# Side-chain swaps in a minibinder against a putative addiction module antidote protein

The target is a bacterial putative addiction module antidote protein.

Target sequence: MEKIKTRPFDPARYLETEEDMAVYLTAALQEDDPALVGVVLGDIIRAYGMTQVAKLTGLSRTSLYKAFSADGNPSMGTVLKVIHALGISLSAARVPEAPAVSKTARKKPPKRVPASVPARATV

Starting minibinder: DDDEEDKKKFLKAVKKLLKKLLKLFKNLDTKEPNSEKLKELFKLLVKLRKLYSESKNDEEKEIIEYIFNLFPEIFEELRKKERKKKKKKQ

Backbone model:
Amino acid sequence: MEKIKTRPFDPARYLETEEDMAVYLTAALQEDDPALVGVVLGDIIRAYGMTQVAKLTGLSRTSLYKAFSADGNPSMGTVLKVIHALGISLSAARVPEAPAVSKTARKKPPKRVPASVPARATV
Amino acid sequence: DDDEEDKKKFLKAVKKLLKKLLKLFKNLDTKEPNSEKLKELFKLLVKLRKLYSESKNDEEKEIIEYIFNLFPEIFEELRKKERKKKKKKQ
Repeated sequence: MEKIKTRPFDPARYLETEEDMAVYLTAALQEDDPALVGVVLGDIIRAYGMTQVAKLTGLSRTSLYKAFSADGNPSMGTVLKVIHALGISLSAARVPEAPAVSKTARKKPPKRVPASVPARATV
Repeated sequence: DDDEEDKKKFLKAVKKLLKKLLKLFKNLDTKEPNSEKLKELFKLLVKLRKLYSESKNDEEKEIIEYIFNLFPEIFEELRKKERKKKKKKQ
């Protein structure tokens, strides 16, 4: 078994501002992958401050670590508590109806449509 | 076998991500706003995060970690635009 090196994968190191955190979360939400959103929130929690997020959410540091790890499955309620603690506002916008060629068409990536929509408003 | 197909999909995703990362690196000097370049960089970081989280293979994770080690230089260049001093790291 190969052990983890001294340079772990840690995107949290590049989240310097709350705006960075919001942009990173927005990019994750656009992937339409709940597990990814969870691990991305884990990165954001570490960048913001695990102790502070634990205090604001009422969750223990151990609970946050486990919920937002790669093997975690946090409830929507837990997810929303963290997003609120981070000072991030979620909103929803209608998706433009243009992409008739959907995820079943491997030749046409579906991500082109999100590029024309403001990233902040997606749910 | 099915494992070979999964390896090909992984390598294709890595190549695509690496090409976009290198293109972003090549275009650091363009007049495009740094906020847009940072948004693109974070999109690439999310894709790398996804690959890492989905990988169950230490070899794949090592490749992903190698690519991740290219990010510090790009972030530094974007964040030191006009106003940032490179010496801040001392």

All structures and binding outcomes here are computed predictions, and none has been measured.

Trial 1. If the binder receives lysine in place of Phe42, tyrosine in place of Glu62 and threonine in place of Tyr66, the predicted verdict for binding is essentially no change. On helix 2, Lys42 gives up the ring's packing against target Leu15 and Tyr24 but forms a salt bridge with Asp20. On helix 3, Tyr62 reaches the target's N-terminal segment, which Thr66 only grazes. Gains may offset losses, and the starting design remains the current lead.

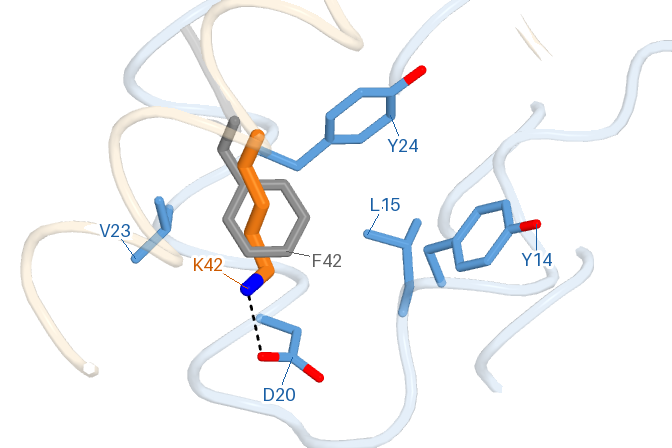
Lysine in place of Phe42 near target Leu15, Asp20, Val23 and Tyr24, with the old side chain gray, the new one orange and target residues blue. Here and below, any dashes link polar atoms that lie close in one sampled model; a bond that most other predictions lack is treated as absent in the text.

Trial 2. Benchmarked against the current lead, a variant with methionine in place of Lys43, glutamate in place of Asp58 and isoleucine in place of Phe68 ranks about equally for predicted binding. Positions 43 and 58 contribute little contact before or after. Ile68, on helix 3, loses target Asp10 and Pro11 but keeps Phe9 and Tyr14, suggesting that an aliphatic group can serve these rings.

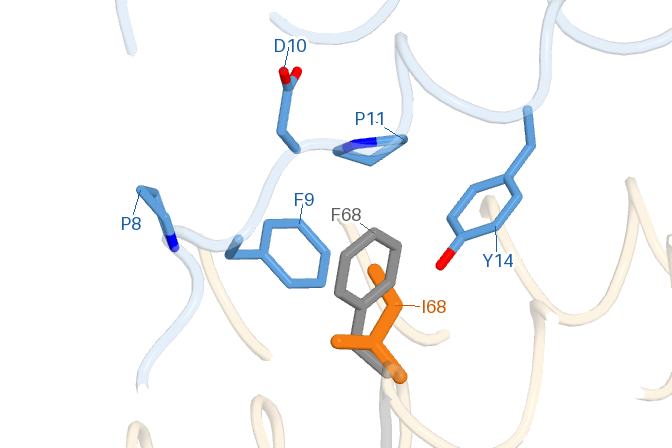
Isoleucine in place of Phe68, with target Phe9, Asp10, Pro11 and Tyr14.

Trial 3. Our model suggests that combining aspartate in place of Glu54, asparagine in place of Ile64 and proline in place of Glu65 hinders recognition of the target. Asp54 escapes a like-charge approach to target Asp33, but polar Asn64 abandons Phe9. Pro65 touches target Ile4 and Thr6, yet lacks the amide hydrogen that helix 3 would normally use. Lost packing or helix strain could be responsible.

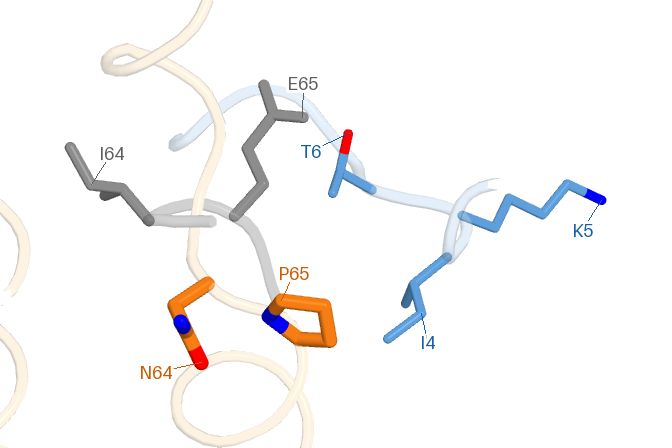
Proline in place of Glu65 and asparagine in place of Ile64, with the old binder laid onto the new pose near target Ile4, Lys5 and Thr6.

Trial 4. The variant with alanine in place of Val46, valine in place of Glu65 and leucine in place of Phe68 is modelled as a binder roughly equivalent to the current lead. On helix 2, Ala46 retains target Tyr24 and Ala27 but no longer reaches Ala28 or Leu36. Val65 and Leu68 both lie against target Phe9, and Leu68 also meets Tyr14, perhaps compensating.

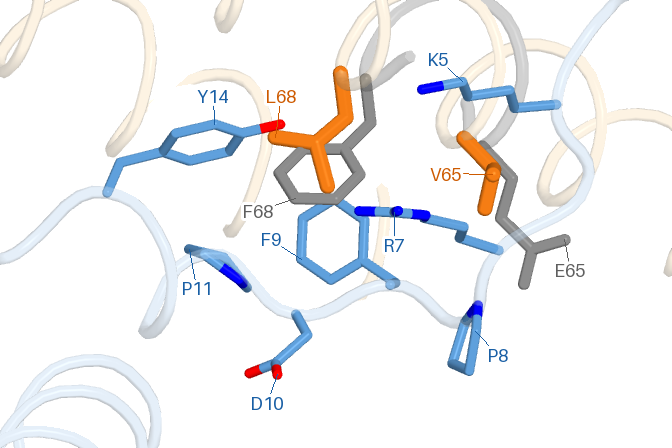
Leucine in place of Phe68 and valine in place of Glu65, with target Arg7, Phe9 and Tyr14.

Trial 5. With isoleucine in place of Leu48, asparagine in place of Lys50 and leucine in place of Tyr52, all on helix 2, predicted binding goes down. Positions 48 and 52 still touch target Phe9, but neutral Asn50 cannot keep the salt bridge to Asp33. Binder Leu45 also loses target Pro11 and Tyr24, so both charge pairing and packing may suffer.

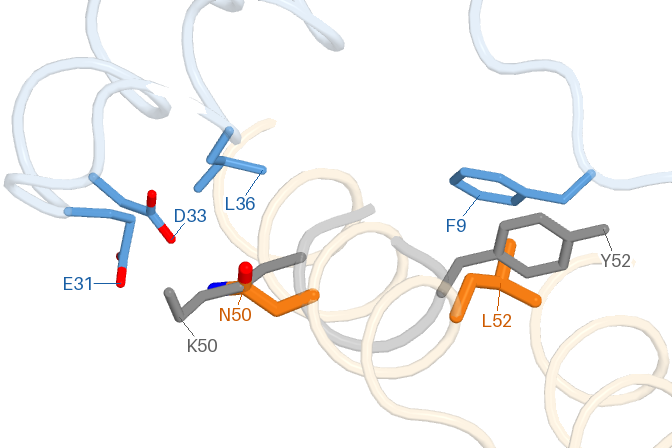
Asparagine in place of Lys50 and leucine in place of Tyr52, with target Phe9, Asp33 and Leu36.

Trial 6. If lysine in place of Leu48, glutamine in place of Lys50 and glycine in place of Asp58 are introduced, the computed verdict is impaired binding. Gln50 trades the salt bridge to target Asp33 for a hydrogen bond, again suggesting that charge matters here. However, Lys48 also brings a charge beside nonpolar target Phe9, and binder Phe68 loses much of its packing. Gly58 stays clear of the target.

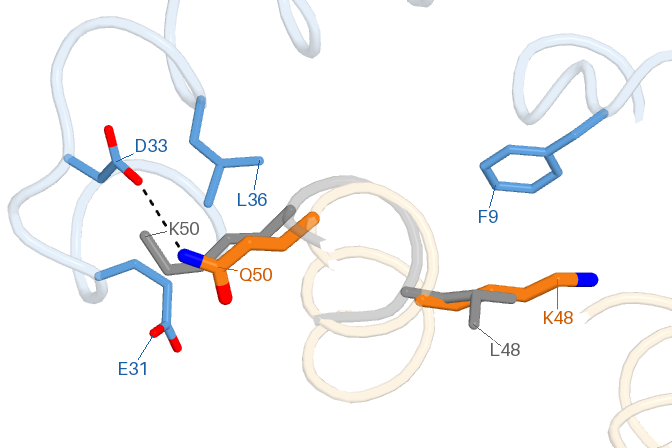
Glutamine in place of Lys50 and lysine in place of Leu48, with target Phe9, Asp33 and Leu36.

Trial 7. A variant carrying phenylalanine in place of Leu48, threonine in place of Ser53 and alanine in place of Phe75 ranks about level with the current lead for predicted binding. Phe48 preserves hydrophobic contact with target Phe9, while Thr53 only brushes Val39 and Ala70. On helix 3, Ala75 loses target Tyr14, which binder Leu45 now touches. The ring at 75 seems dispensable in this setting.

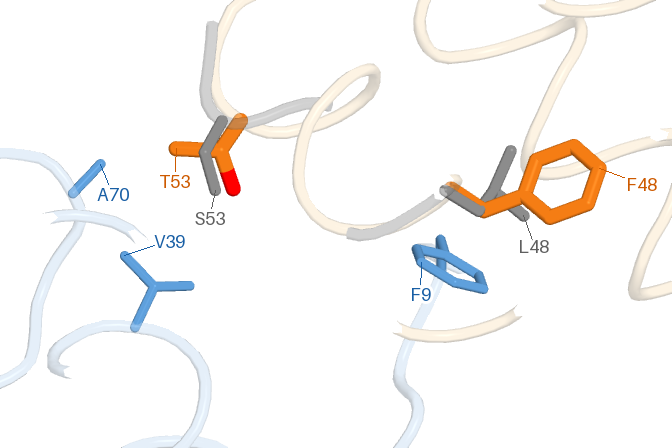
Phenylalanine in place of Leu48 and threonine in place of Ser53, with target Phe9, Val39 and Ala70.

Trial 8. The model suggests that tyrosine in place of Glu65, leucine in place of Phe75 and phenylalanine in place of Arg79, all on helix 3, together weaken recognition. Tyr65 gains contact along the target loop from Thr6 to Phe9, while Leu75 scarcely reaches Tyr14. Phe79 rests on that tyrosine but forfeits the arginine's salt bridges to target Glu16 and Asp20, a loss that may outweigh the added packing.

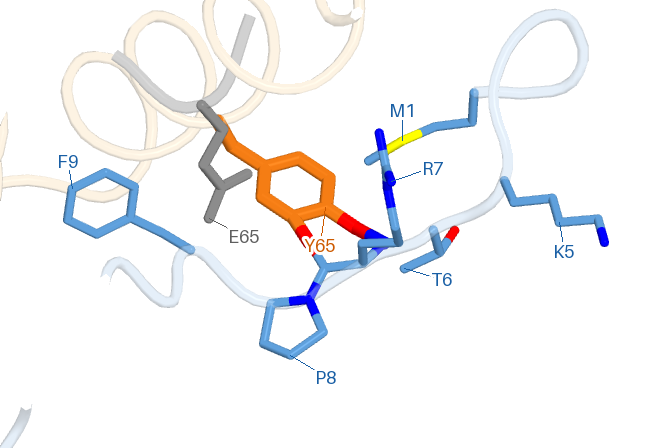
Tyrosine in place of Glu65, with target Thr6, Arg7, Pro8 and Phe9.

Trial 9. The variant with leucine in place of Phe75, glutamate in place of Arg79 and serine in place of Lys84 is expected to be a poorer binder. Leu75 maintains contact with target Tyr14, and position 84 remains outside the interface. The likeliest cause is Glu79, which removes the salt bridges and sets a negative charge near target Glu16.

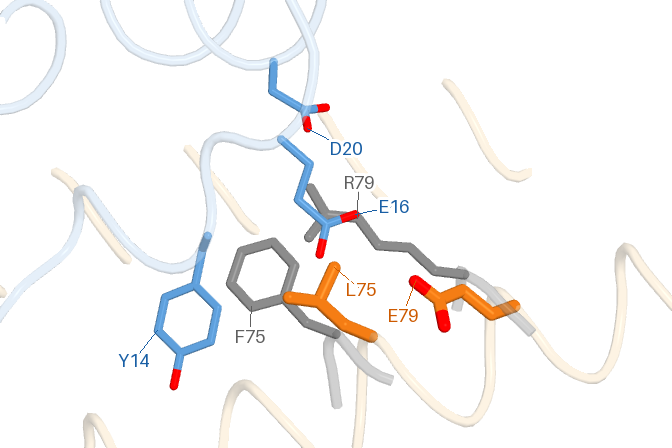
Glutamate in place of Arg79 and leucine in place of Phe75, with target Tyr14, Glu16 and Asp20.

Trial 10. With tyrosine in place of Lys47, methionine in place of Ile64 and isoleucine in place of Arg79, predicted binding falls. Tyr47, on helix 2, loses the salt bridge to target Glu31, and Met64 leaves Phe9. Ile79 touches target Tyr14 but cannot pair with the nearby acids. This fits a need for positive charge at 79, although the swap is never tested alone.

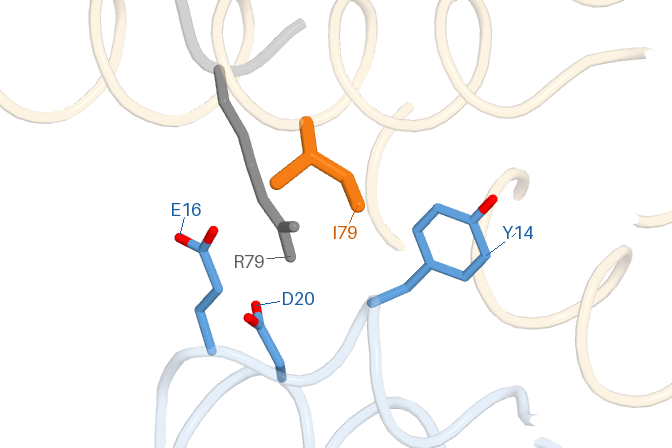
Isoleucine in place of Arg79, with target Tyr14, Glu16 and Asp20.

Trial 11. If arginine in place of Lys50, methionine in place of Phe68 and tryptophan in place of Phe75 are introduced, the predicted verdict is little change. Arg50 keeps the charge and pairs with both target Glu31 and Asp33. Met68 holds Phe9 and Tyr14, while Trp75 takes over from binder Arg79 in hydrogen bonding to the target's Tyr14 backbone. The main interactions survive, which may explain the tie.

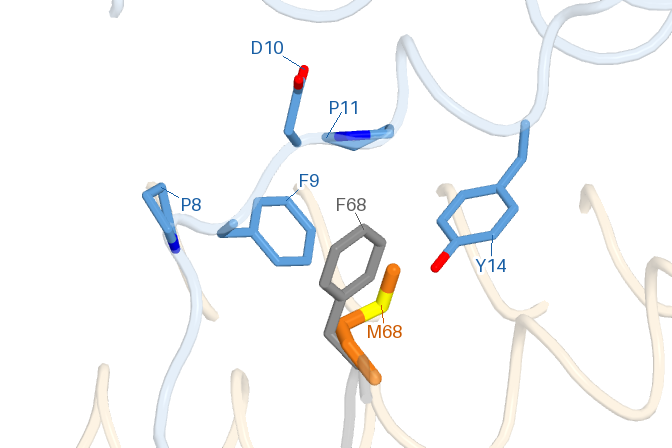
Methionine in place of Phe68, with target Phe9, Asp10, Pro11 and Tyr14.

Trial 12. Against the current lead, a variant with tyrosine in place of Val46, lysine in place of Arg49 and tryptophan in place of Phe68 ranks far lower for predicted binding. The pose shifts. Tyr46 loses target Tyr24, Ala27 and Ala28, plausibly because it is too large for the valine's niche. Lys49, on helix 2, keeps the salt bridge to target Asp43 but not the packing on Phe9, Leu36 and Val39. Trp68 retains only Phe9.

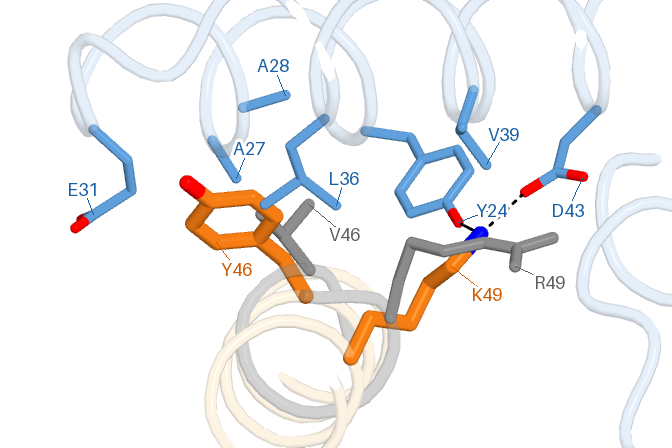
Lysine in place of Arg49 and tyrosine in place of Val46, with target Tyr24, Ala27, Leu36 and Asp43.

Trial 13. Our model suggests that leucine in place of Ser53, leucine in place of Phe68 and glycine in place of Pro72 together enhance recognition. Where the serine on helix 2 merely grazed target Val39, Leu53 nestles against Ala35, Leu36, Val39 and Ala70. Leu68 keeps target Phe9 and Tyr14, while Gly72 largely withdraws from Tyr14. Since Leu68 appeared in a tie in trial 4, the new hydrophobic packing at 53 is a plausible, though unisolated, cause. All three swaps enter the current lead.

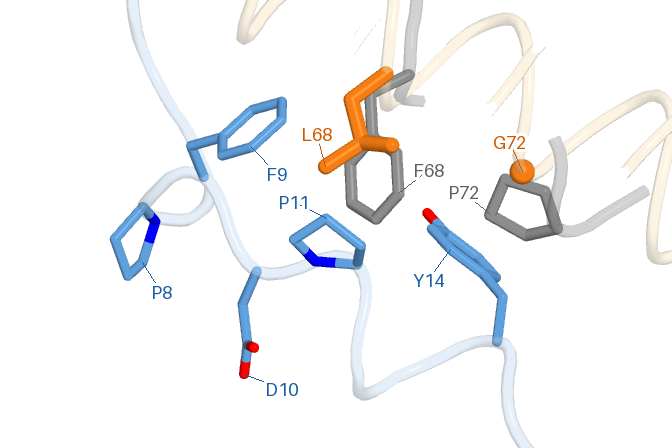
Leucine in place of Phe68 and glycine in place of Pro72, with target Phe9, Pro11 and Tyr14.

Trial 14. The variant with asparagine in place of Phe42, valine in place of Leu48 and phenylalanine in place of Arg49 is modelled as a severely compromised binder. No reliable binding arrangement emerges, so new contacts cannot be described. The swaps remove the ring that lay on target Leu15, Val23 and Tyr24, shorten a partner of Phe9 and eliminate the charge facing Asp43. Any of these could contribute.

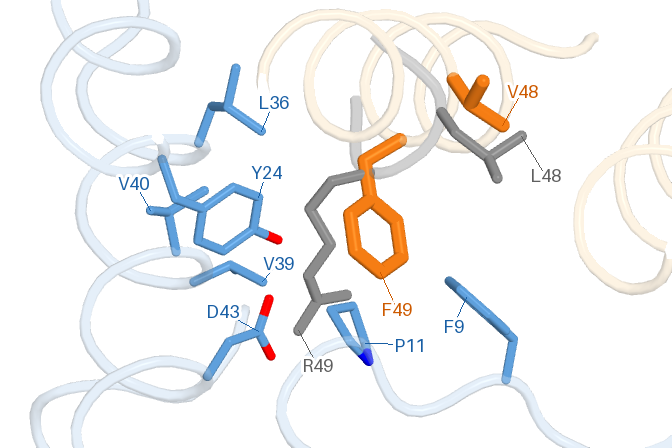
Phenylalanine in place of Arg49 and valine in place of Leu48, with target Phe9, Leu36, Val39 and Asp43.

Trial 15. With tyrosine in place of Leu38, glutamine in place of Glu62 and aspartate in place of Asn69, predicted binding goes up. Tyr38 and Gln62 only skim target Val23 and Thr6, respectively. On helix 3, Asp69 turns a marginal contact with target Arg13 into a salt bridge, the most evident explanation, though the swaps are not separated. All three are carried into the current lead.

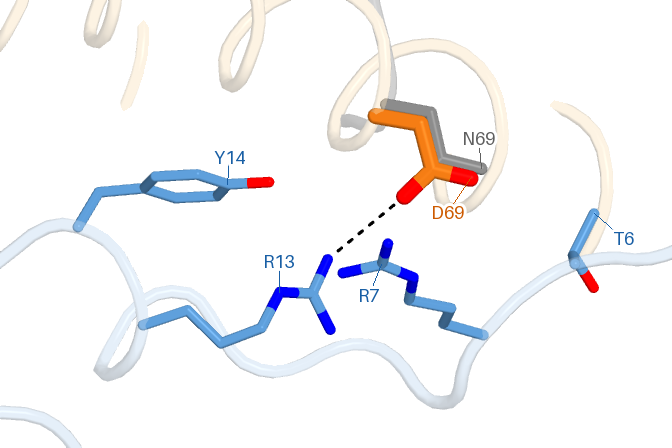
Aspartate in place of Asn69, with target Thr6, Arg7, Arg13 and Tyr14.

Trial 16. If the binder receives tyrosine in place of each of Leu48, Leu68 and Gly72, the computed verdict for binding is impairment. Tyr48 retains little contact with target Phe9. Yet Tyr68 adds packing on Arg7 and a hydrogen bond to Arg13, and Tyr72 leans on Tyr14, so the contacts do not fully explain the decline.

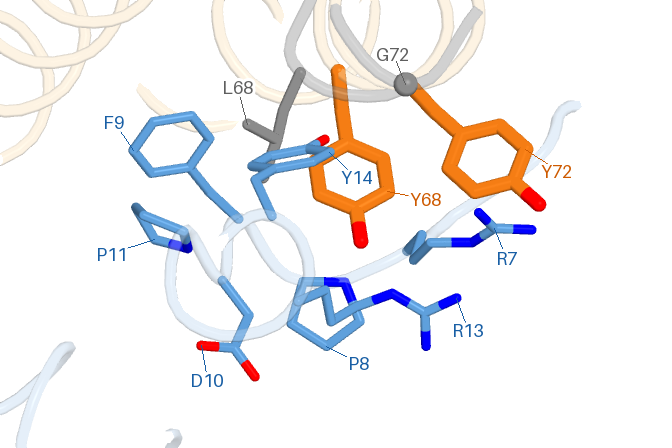
Tyrosine in place of Leu68 and of Gly72, with target Arg7, Phe9, Arg13 and Tyr14.

The best design overall comes from trial 15 and carries Tyr38, Leu53, Gln62, Leu68, Asp69 and Gly72. It is predicted to bind better than the start, with a confidently modelled interface.

Final minibinder: DDDEEDKKKFLKAVKKLLKKLLKLFKNLDTKEPNSEKYKELFKLLVKLRKLYLESKNDEEKQIIEYILDLFGEIFEELRKKERKKKKKKQ

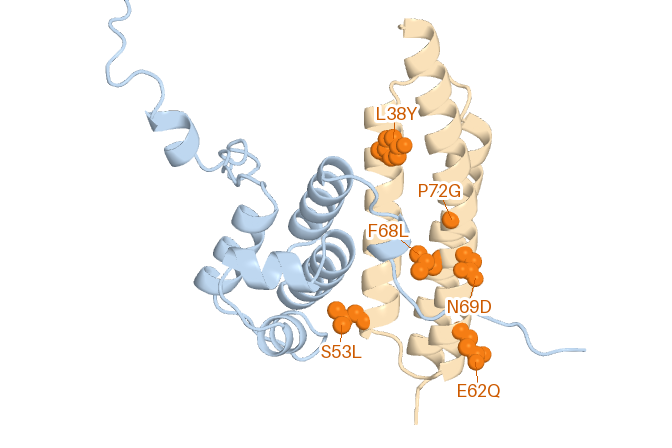
The final complex, with the target pale blue, the binder pale orange and side chains that differ from the start as orange spheres.

Because the swaps come in groups, preferences at single positions remain inferences. The predictions favor a hydrophobic core, with binder Phe42, Leu45 and a small residue at 46 against target Tyr24 and its neighbours, and leucine at 53 against Ala35, Val39 and Ala70. Around target Phe9, they favor leucine or phenylalanine at 48, Tyr52, Ile64, and a moderately sized nonpolar residue at 68 that also reaches Tyr14.

They also favor complementary charges: binder Lys47 for target Glu31, Arg49 for Asp43, lysine or arginine at 50 for Asp33, Arg79 for Glu16 and Asp20, and Asp69 for Arg13. They argue against bulk at 46, tyrosine or tryptophan at 68, replacing Arg49 or Ile64, and removing the positive charge at 50 or 79.